The starting design is a 116-residue nanobody, modelled against a putative PIN-family toxin of a Sphaerochaeta toxin-antitoxin system.

Target sequence, possibly one domain of the protein: MRRLFVVIDTNVLVSAMIKYDSNPGQVIEFAFKGEFIPVLNEQIVSEYKEVLARPKFKLTEELISFIIDGIVDKAVMIEAEEIKIDMPDPKDVVFYAVTMEAKKLTDTYLVTGNLKHFPSRSFIVTPKQLLEVLSLRR

Starting nanobody: EVQLQASGGGLVQAGGSLRLSCAASRSVSDFILMGWYRQAPGKQRELVASIFRLGATIYPDSVKGRFAISRDNAENTVYLQMNSLKPEDTAVYYCNTFEGGQGEFWGQGTQVTVSS

Computed backbone of the complex, before any changes:
Amino acid sequence: MRRLFVVIDTNVLVSAMIKYDSNPGQVIEFAFKGEFIPVLNEQIVSEYKEVLARPKFKLTEELISFIIDGIVDKAVMIEAEEIKIDMPDPKDVVFYAVTMEAKKLTDTYLVTGNLKHFPSRSFIVTPKQLLEVLSLRR
Amino acid sequence: EVQLQASGGGLVQAGGSLRLSCAASRSVSDFILMGWYRQAPGKQRELVASIFRLGATIYPDSVKGRFAISRDNAENTVYLQMNSLKPEDTAVYYCNTFEGGQGEFWGQGTQVTVSS
């Protein structure tokens, strides 16, 4: 069975680095273990770097780069044209746009800690829901 | 806070192997990440291996396939197995930990010298 594509909202990565013994932590670990294929573009990578660099997370630039390079090593880079859609946070549009482009290729999910920021769709899920999807496909 | 004690460095010929150990004063399962860094004279420190709490590992291309990080929760110890050593692996090796909300904690270094 073909591995899933997963677009990871930044808040999932942040949650994993705050409390790893959690569903977000397990999602990130599954990305490193190759249980799914992360989907990124340059804008998403830049946002990961910017957000993780916030002083309250106490991550060094070196560690941030190492984590992100590790995800990129497992990932497929997909660029998407801007989608005109009304979202509570305009910065979230890129995650949805990349998800829609990736879905043209294969089964794709967007995993987020905050479903309220996105349209209600069966392929936009929480970390807990993604882990359930992955367990059913094994 | 945590105390980290790195050991196992030494002099080895190119092509040889060494195993570094890092004993922690707290359970190693408490940390999001544990890792090994190295610093050669006149160079920036670089991360060469990390292990996540659930066992996933990350390596840079320079050591991938030659170095292996592992963890023994019962011994509160993290290891770095270094195989096929090259002169350019010569450095002081440091272990560290990352705890969410607390940041990084560092051990003292152990010298690894690889002769041709």

Residues are numbered sequentially along each chain, not by an antibody scheme. All structures and outcomes here are computed, and none has been measured.

The nanobody lies against several target helices and neighbouring loops. Its CDR1 touches target M17, Y20, L63 and I67, its CDR2 stretches from target Y20 and D21 across E29, F32 and K33 to F66, and its CDR3 reaches target M17, K58, L59 and L63. The framework also rests on target F66 and forms salt bridges with target E62 and D73. Each mutant is built from the best design so far, the incumbent, and compared with it.

What happens when F52N puts an asparagine into CDR2? The mutant is predicted to bind far worse. Binder F52 lies against target E29 and F32, whereas the mutant has no reliable pose to inspect. A small polar amide probably cannot stand in for a broad ring beside the target's phenylalanine.

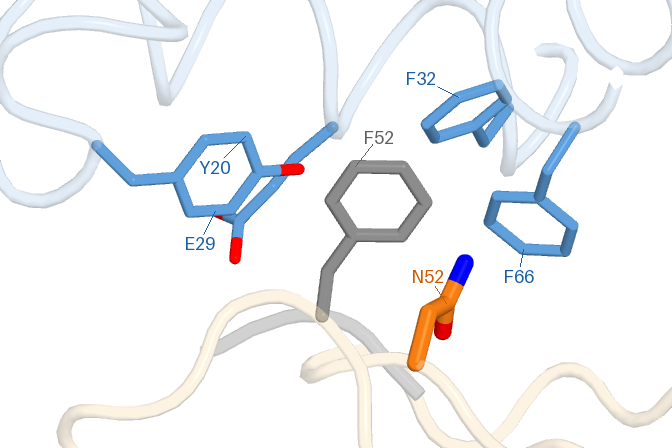
F52N beside target Y20, E29, F32 and F66, with the old side chain gray, the new one orange and the target's residues blue. The close-ups each come from a single predicted structure, whose polar contacts are dashed; the text counts only contacts that most of the models share.

How does the CDR2 pair F52K and I58T fare? It is predicted to bind far worse, and its placement is uncertain. Binder F52 and I58 flank target F32, with I58 also covering target F66. Making both polar plausibly spoils a hydrophobic patch, though their separate effects are unknown.

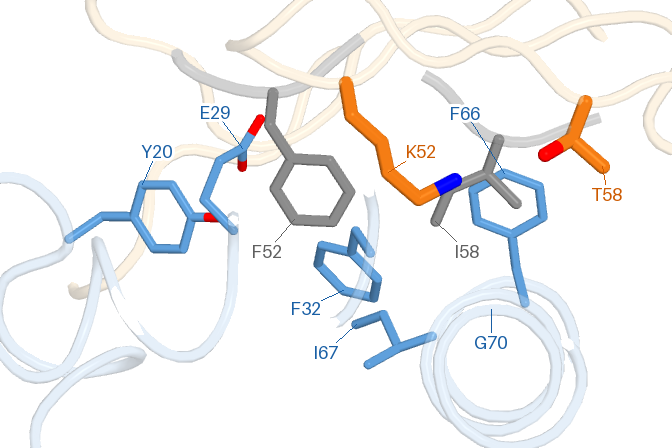
F52K and I58T among target Y20, E29, F32, F66, I67 and G70.

What does F98I do in CDR3? Predicted binding is far worse, again without a trustworthy pose. Binder F98 spans target M17, L59 and L63. Isoleucine is hydrophobic too, so the likely problem is its shorter reach and branched shape. The starting design remains the incumbent.

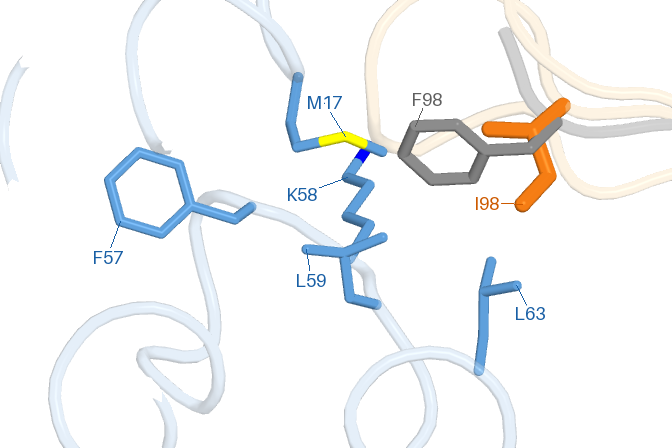
F98I laid onto the earlier design's pose, near target M17, F57, K58, L59 and L63.

What follows from combining L54R in CDR2 with G101L in CDR3? This mutant is predicted to bind better and becomes the incumbent. Binder R54 keeps the leucine's packing on target Q26 and E29, gives up a backbone hydrogen bond to E29, and gains a salt bridge to target D21. Binder L101 rests on target I18 and F57, where glycine offered only a backbone hydrogen bond to target K58. Both changes suit their surroundings, but this comparison cannot divide the credit.

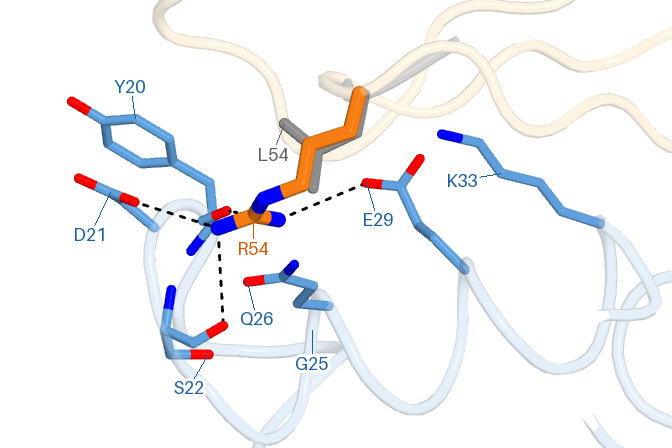
L54R with target Y20, D21, S22, G25, Q26, E29 and K33.

What is the effect of I58L, an exchange of isomers in CDR2? It is predicted to bind better, and is carried forward. Binder L58 keeps isoleucine's contacts with target F32 and F66 and adds target G70. Leucine branches farther from the backbone, which may let it fill the space a glycine leaves on the target helix.

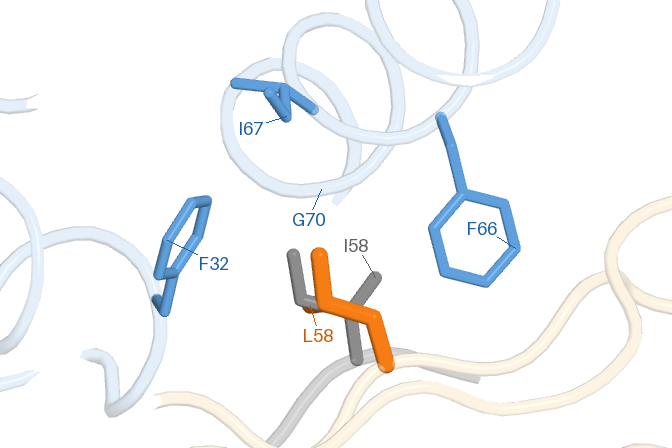
I58L against target F32, F66, I67 and G70.

How does G55K in CDR2 compare? The mutant is predicted to bind worse. Binder G55 makes a backbone hydrogen bond to target E29, while the lysine only grazes that residue. The opposite charges yield no salt bridge, and the loop may depend on a backbone shape that glycine adopts most easily.

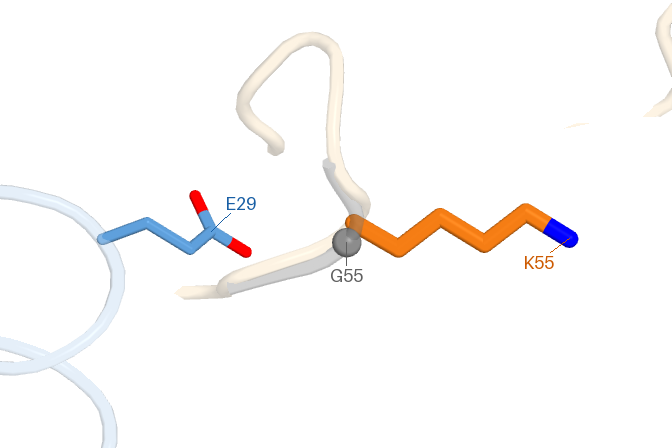
G55K next to target E29.

And L58M, also in CDR2? Methionine is predicted to bind worse than leucine. It touches the same target residues, F32, F66 and G70, so the contacts do not explain the difference. Its more flexible chain may fit less snugly or cost more to hold still.

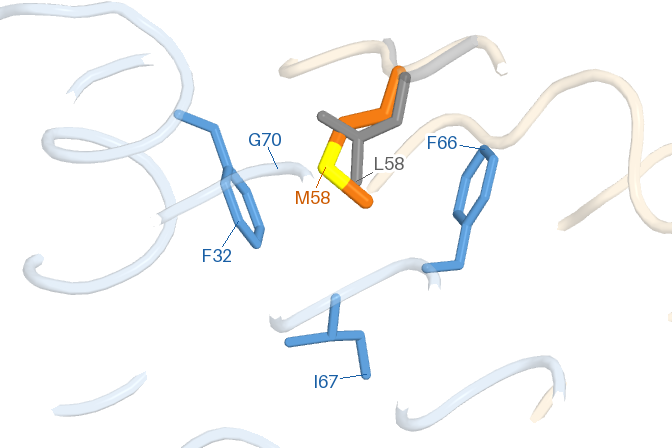
L58M with target F32, F66, I67 and G70.

What comes of G100M in CDR3? The result is a design predicted to bind worse. Binder G100 only brushes the target, whereas methionine packs against target M17, I18, F57 and L59, and binder L101 gains a backbone hydrogen bond with target F57. However, binder F98 loses target M17 and L101 loses target I18. The new side chain seems to displace its neighbours from surface they already cover.

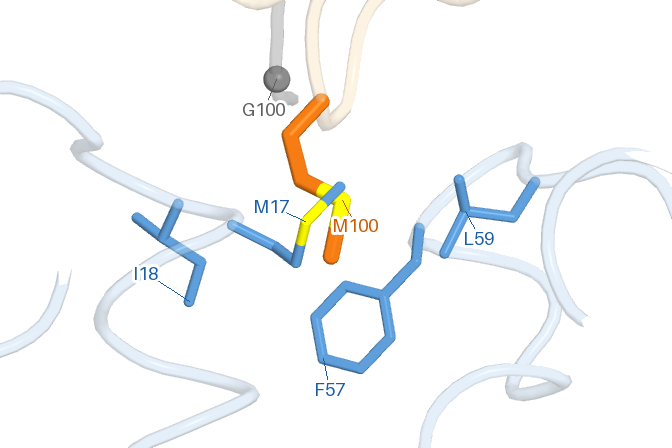
G100M among target M17, I18, F57 and L59.

Where does L101A in CDR3 leave the design? It is predicted to bind about as well, and the incumbent stays. Alanine loses the packing on target I18 and F57 but keeps the backbone hydrogen bond to target K58. The leucine side chain therefore appears to add little, which suggests, without proving, that L54R supplied most of the earlier joint gain.

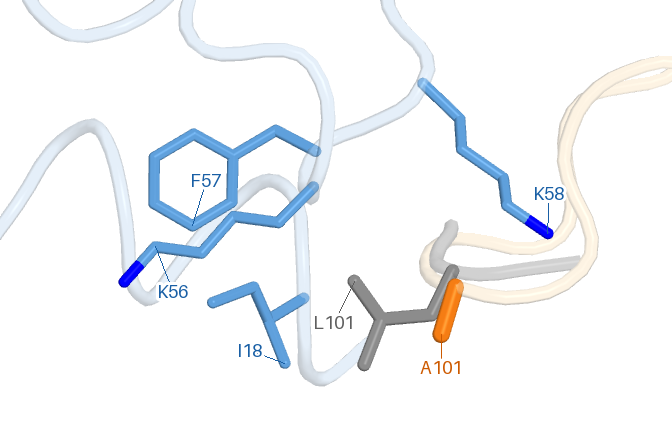
L101A near target I18, K56, F57 and K58.

What does R53K change in CDR2? Predicted binding is essentially unchanged, so the replacement is not kept. Binder R53 formed a salt bridge with target D21 at the start, but in the incumbent R54 holds that bridge and R53 merely leans on D21. Lysine does the same, as might be expected of another long, positive side chain.

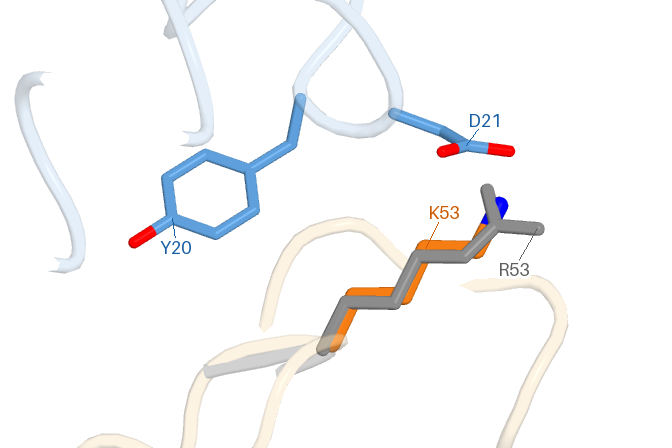
R53K beside target Y20 and D21.

How do L33I in CDR1 and F52W in CDR2 perform together? They are predicted to bind about the same as the incumbent, which stays. Binder position 33 touches target L63 either way. Binder F52 now sits on target Y20 and F32, while tryptophan keeps F32 and trades Y20 for target M17, E29 and I67. Meanwhile binder I32 loses target M17, and binder R53 and R54 both lose target D21, salt bridge included. The gains and losses may cancel.

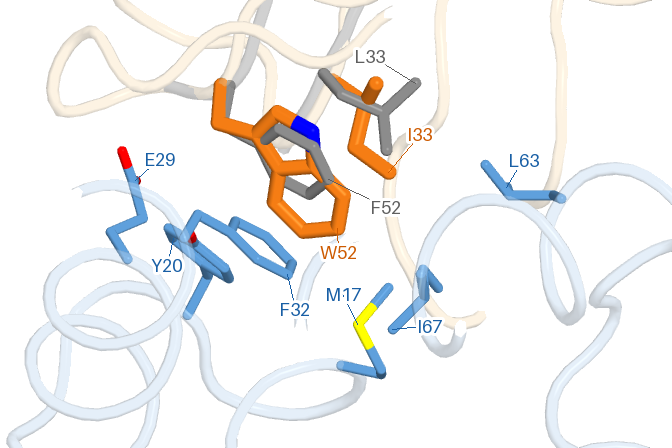
F52W and L33I with target M17, Y20, E29, F32, L63 and I67.

What about G55I in CDR2 with L101P in CDR3? This mutant is predicted to bind far worse. Binder I55 retains the backbone hydrogen bond to target E29 and adds packing on E29 and K33, while binder P101 keeps the bond to target K58 but leaves target I18 and F57. CDR2 also shifts: F52 gains target I28, R53 moves from target D21 to G25 and E29, and R54 loses target Q26 and its salt bridge. Since alanine sheds the same packing at 101 harmlessly, the shifted CDR2 or proline's rigidity is a likelier cause.

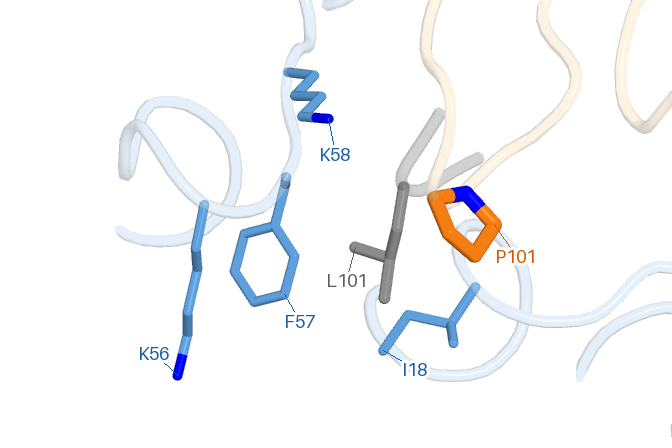
L101P near target I18, K56, F57 and K58.

How does the design respond to A56R in CDR2 and L101E in CDR3? It is predicted to bind far worse, with no dependable pose. Binder A56 nestles against target E29, F32 and K33 and hydrogen-bonds to E29 through the backbone, so arginine may be too bulky there. Glutamate at 101 would bring a charge to hydrophobic target I18 and F57. Either could be responsible.

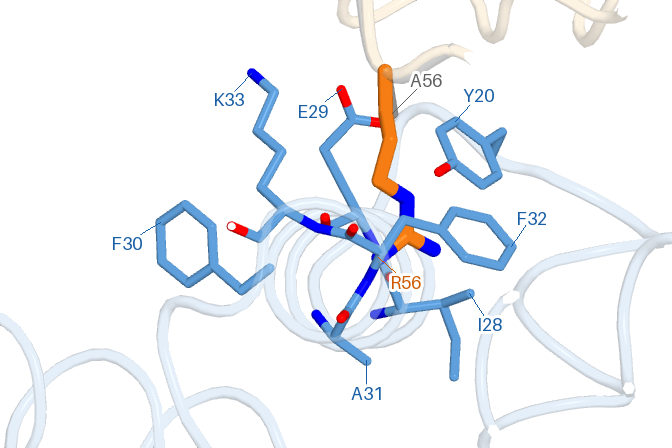
A56R laid onto the earlier design's pose, with target Y20 and I28 through K33.

What results from R54V in CDR2 plus E104W in CDR3? Binding is predicted to be far worse, and the complex cannot be placed with confidence. Binder R54 runs along target Y20, Q26 and E29 and pairs with D21, a job for which valine lacks both length and charge. Binder E104 only skims target T60. Losing the arginine is the readier explanation, but the bulky tryptophan cannot be excluded.

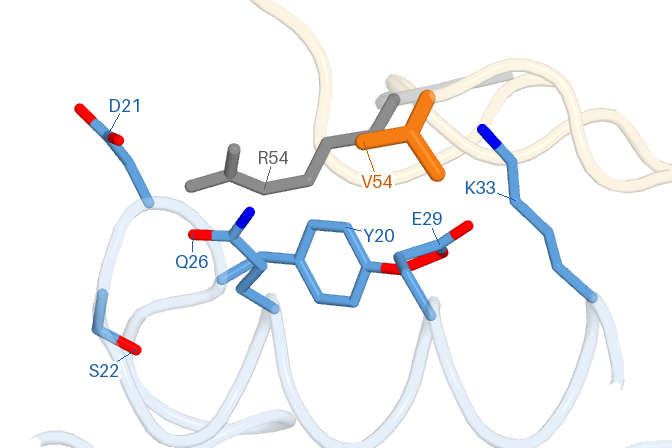
R54V among target Y20, D21, S22, Q26, E29 and K33.

What happens with F52L and L58S, both in CDR2? The pair is predicted to bind far worse and yields no convincing pose. Binder F52 covers target Y20 and F32, and binder L58 covers target F32, F66 and G70. Shrinking both probably leaves F32 poorly buried, although leucine at 52 is not tested alone.

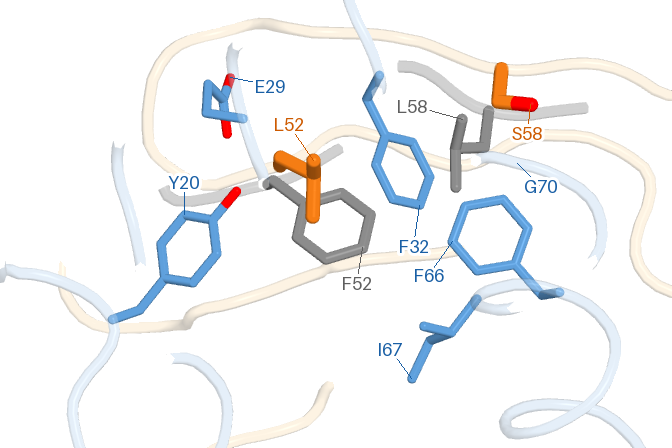
F52L and L58S with target Y20, E29, F32, F66, I67 and G70.

How does L33M in CDR1 fare alongside F98I in CDR3? This mutant is predicted to bind far worse. Binder M33 touches target L63 as leucine does, but binder I98 keeps only L63, losing target M17 and L59. Because F98I alone is similarly costly in the starting design, the missing ring is the probable cause.

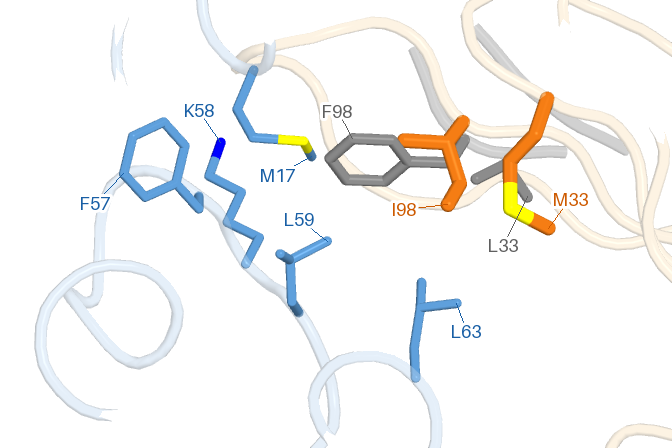
F98I and L33M near target M17, F57, K58, L59 and L63.

What does R53S do in CDR2? It is predicted to bind better and becomes the incumbent. Serine gives up the arginine's contact with target D21 and only brushes target Y20, while binder F52 gains packing on target M17. Given that lysine makes no difference, removing a long, positive side chain may relieve crowding or repulsion beside binder R54 and let the loop settle.

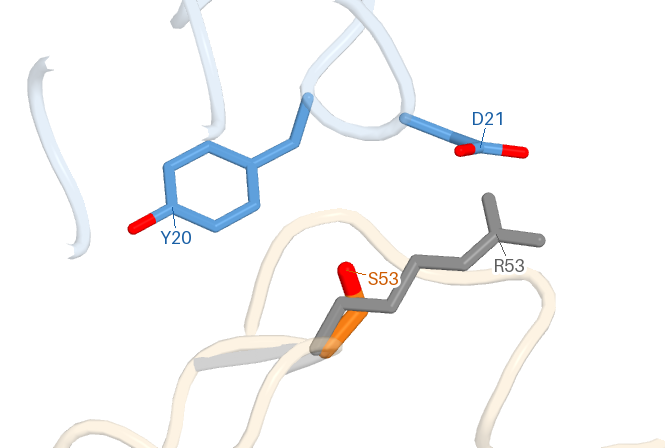
R53S beside target Y20 and D21.

That mutant is the best design overall. It carries R53S, L54R, I58L and G101L, has a confidently modelled interface, and is predicted to bind far better than the starting nanobody.

Final nanobody: EVQLQASGGGLVQAGGSLRLSCAASRSVSDFILMGWYRQAPGKQRELVASIFSRGATLYPDSVKGRFAISRDNAENTVYLQMNSLKPEDTAVYYCNTFEGLQGEFWGQGTQVTVSS

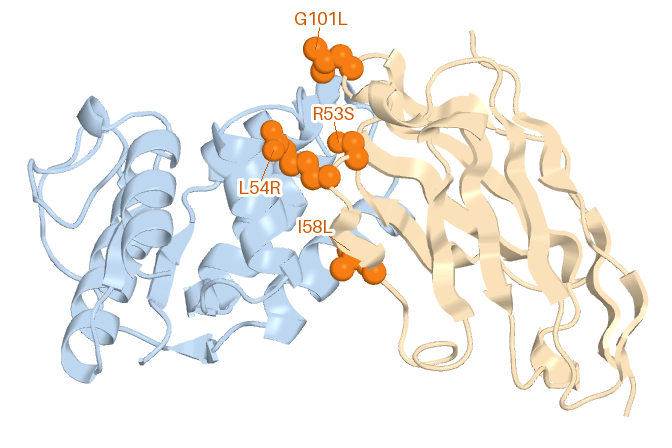
The final complex, with the target pale blue, the binder pale orange and the side chains that differ from the start as orange spheres.

For this target, the predictions favor a hydrophobic centre with well-matched shapes. The binder needs an aromatic ring at 52, with phenylalanine lying against target M17, Y20 and F32, and phenylalanine at 98 spanning target M17, L59 and L63. At 58, leucine suits target F32, F66 and G70 better than isoleucine or methionine. Binder I32, L33, L47, S50 and P60 provide the surrounding packing.

At the polar edge, the predictions favor arginine at binder 54, which bridges to target D21 and hydrogen-bonds to Q26, with a small serine beside it at 53. Binder G55 and A56 are best left small, with their backbone bonded to target E29, and position 100 does better as glycine than as methionine. Position 101 accepts leucine or alanine, both retaining the backbone bond to target K58. The changes to avoid are polar residues in the hydrophobic centre, loss of either aromatic ring, and added bulk that wins contacts by pushing neighbours out of theirs.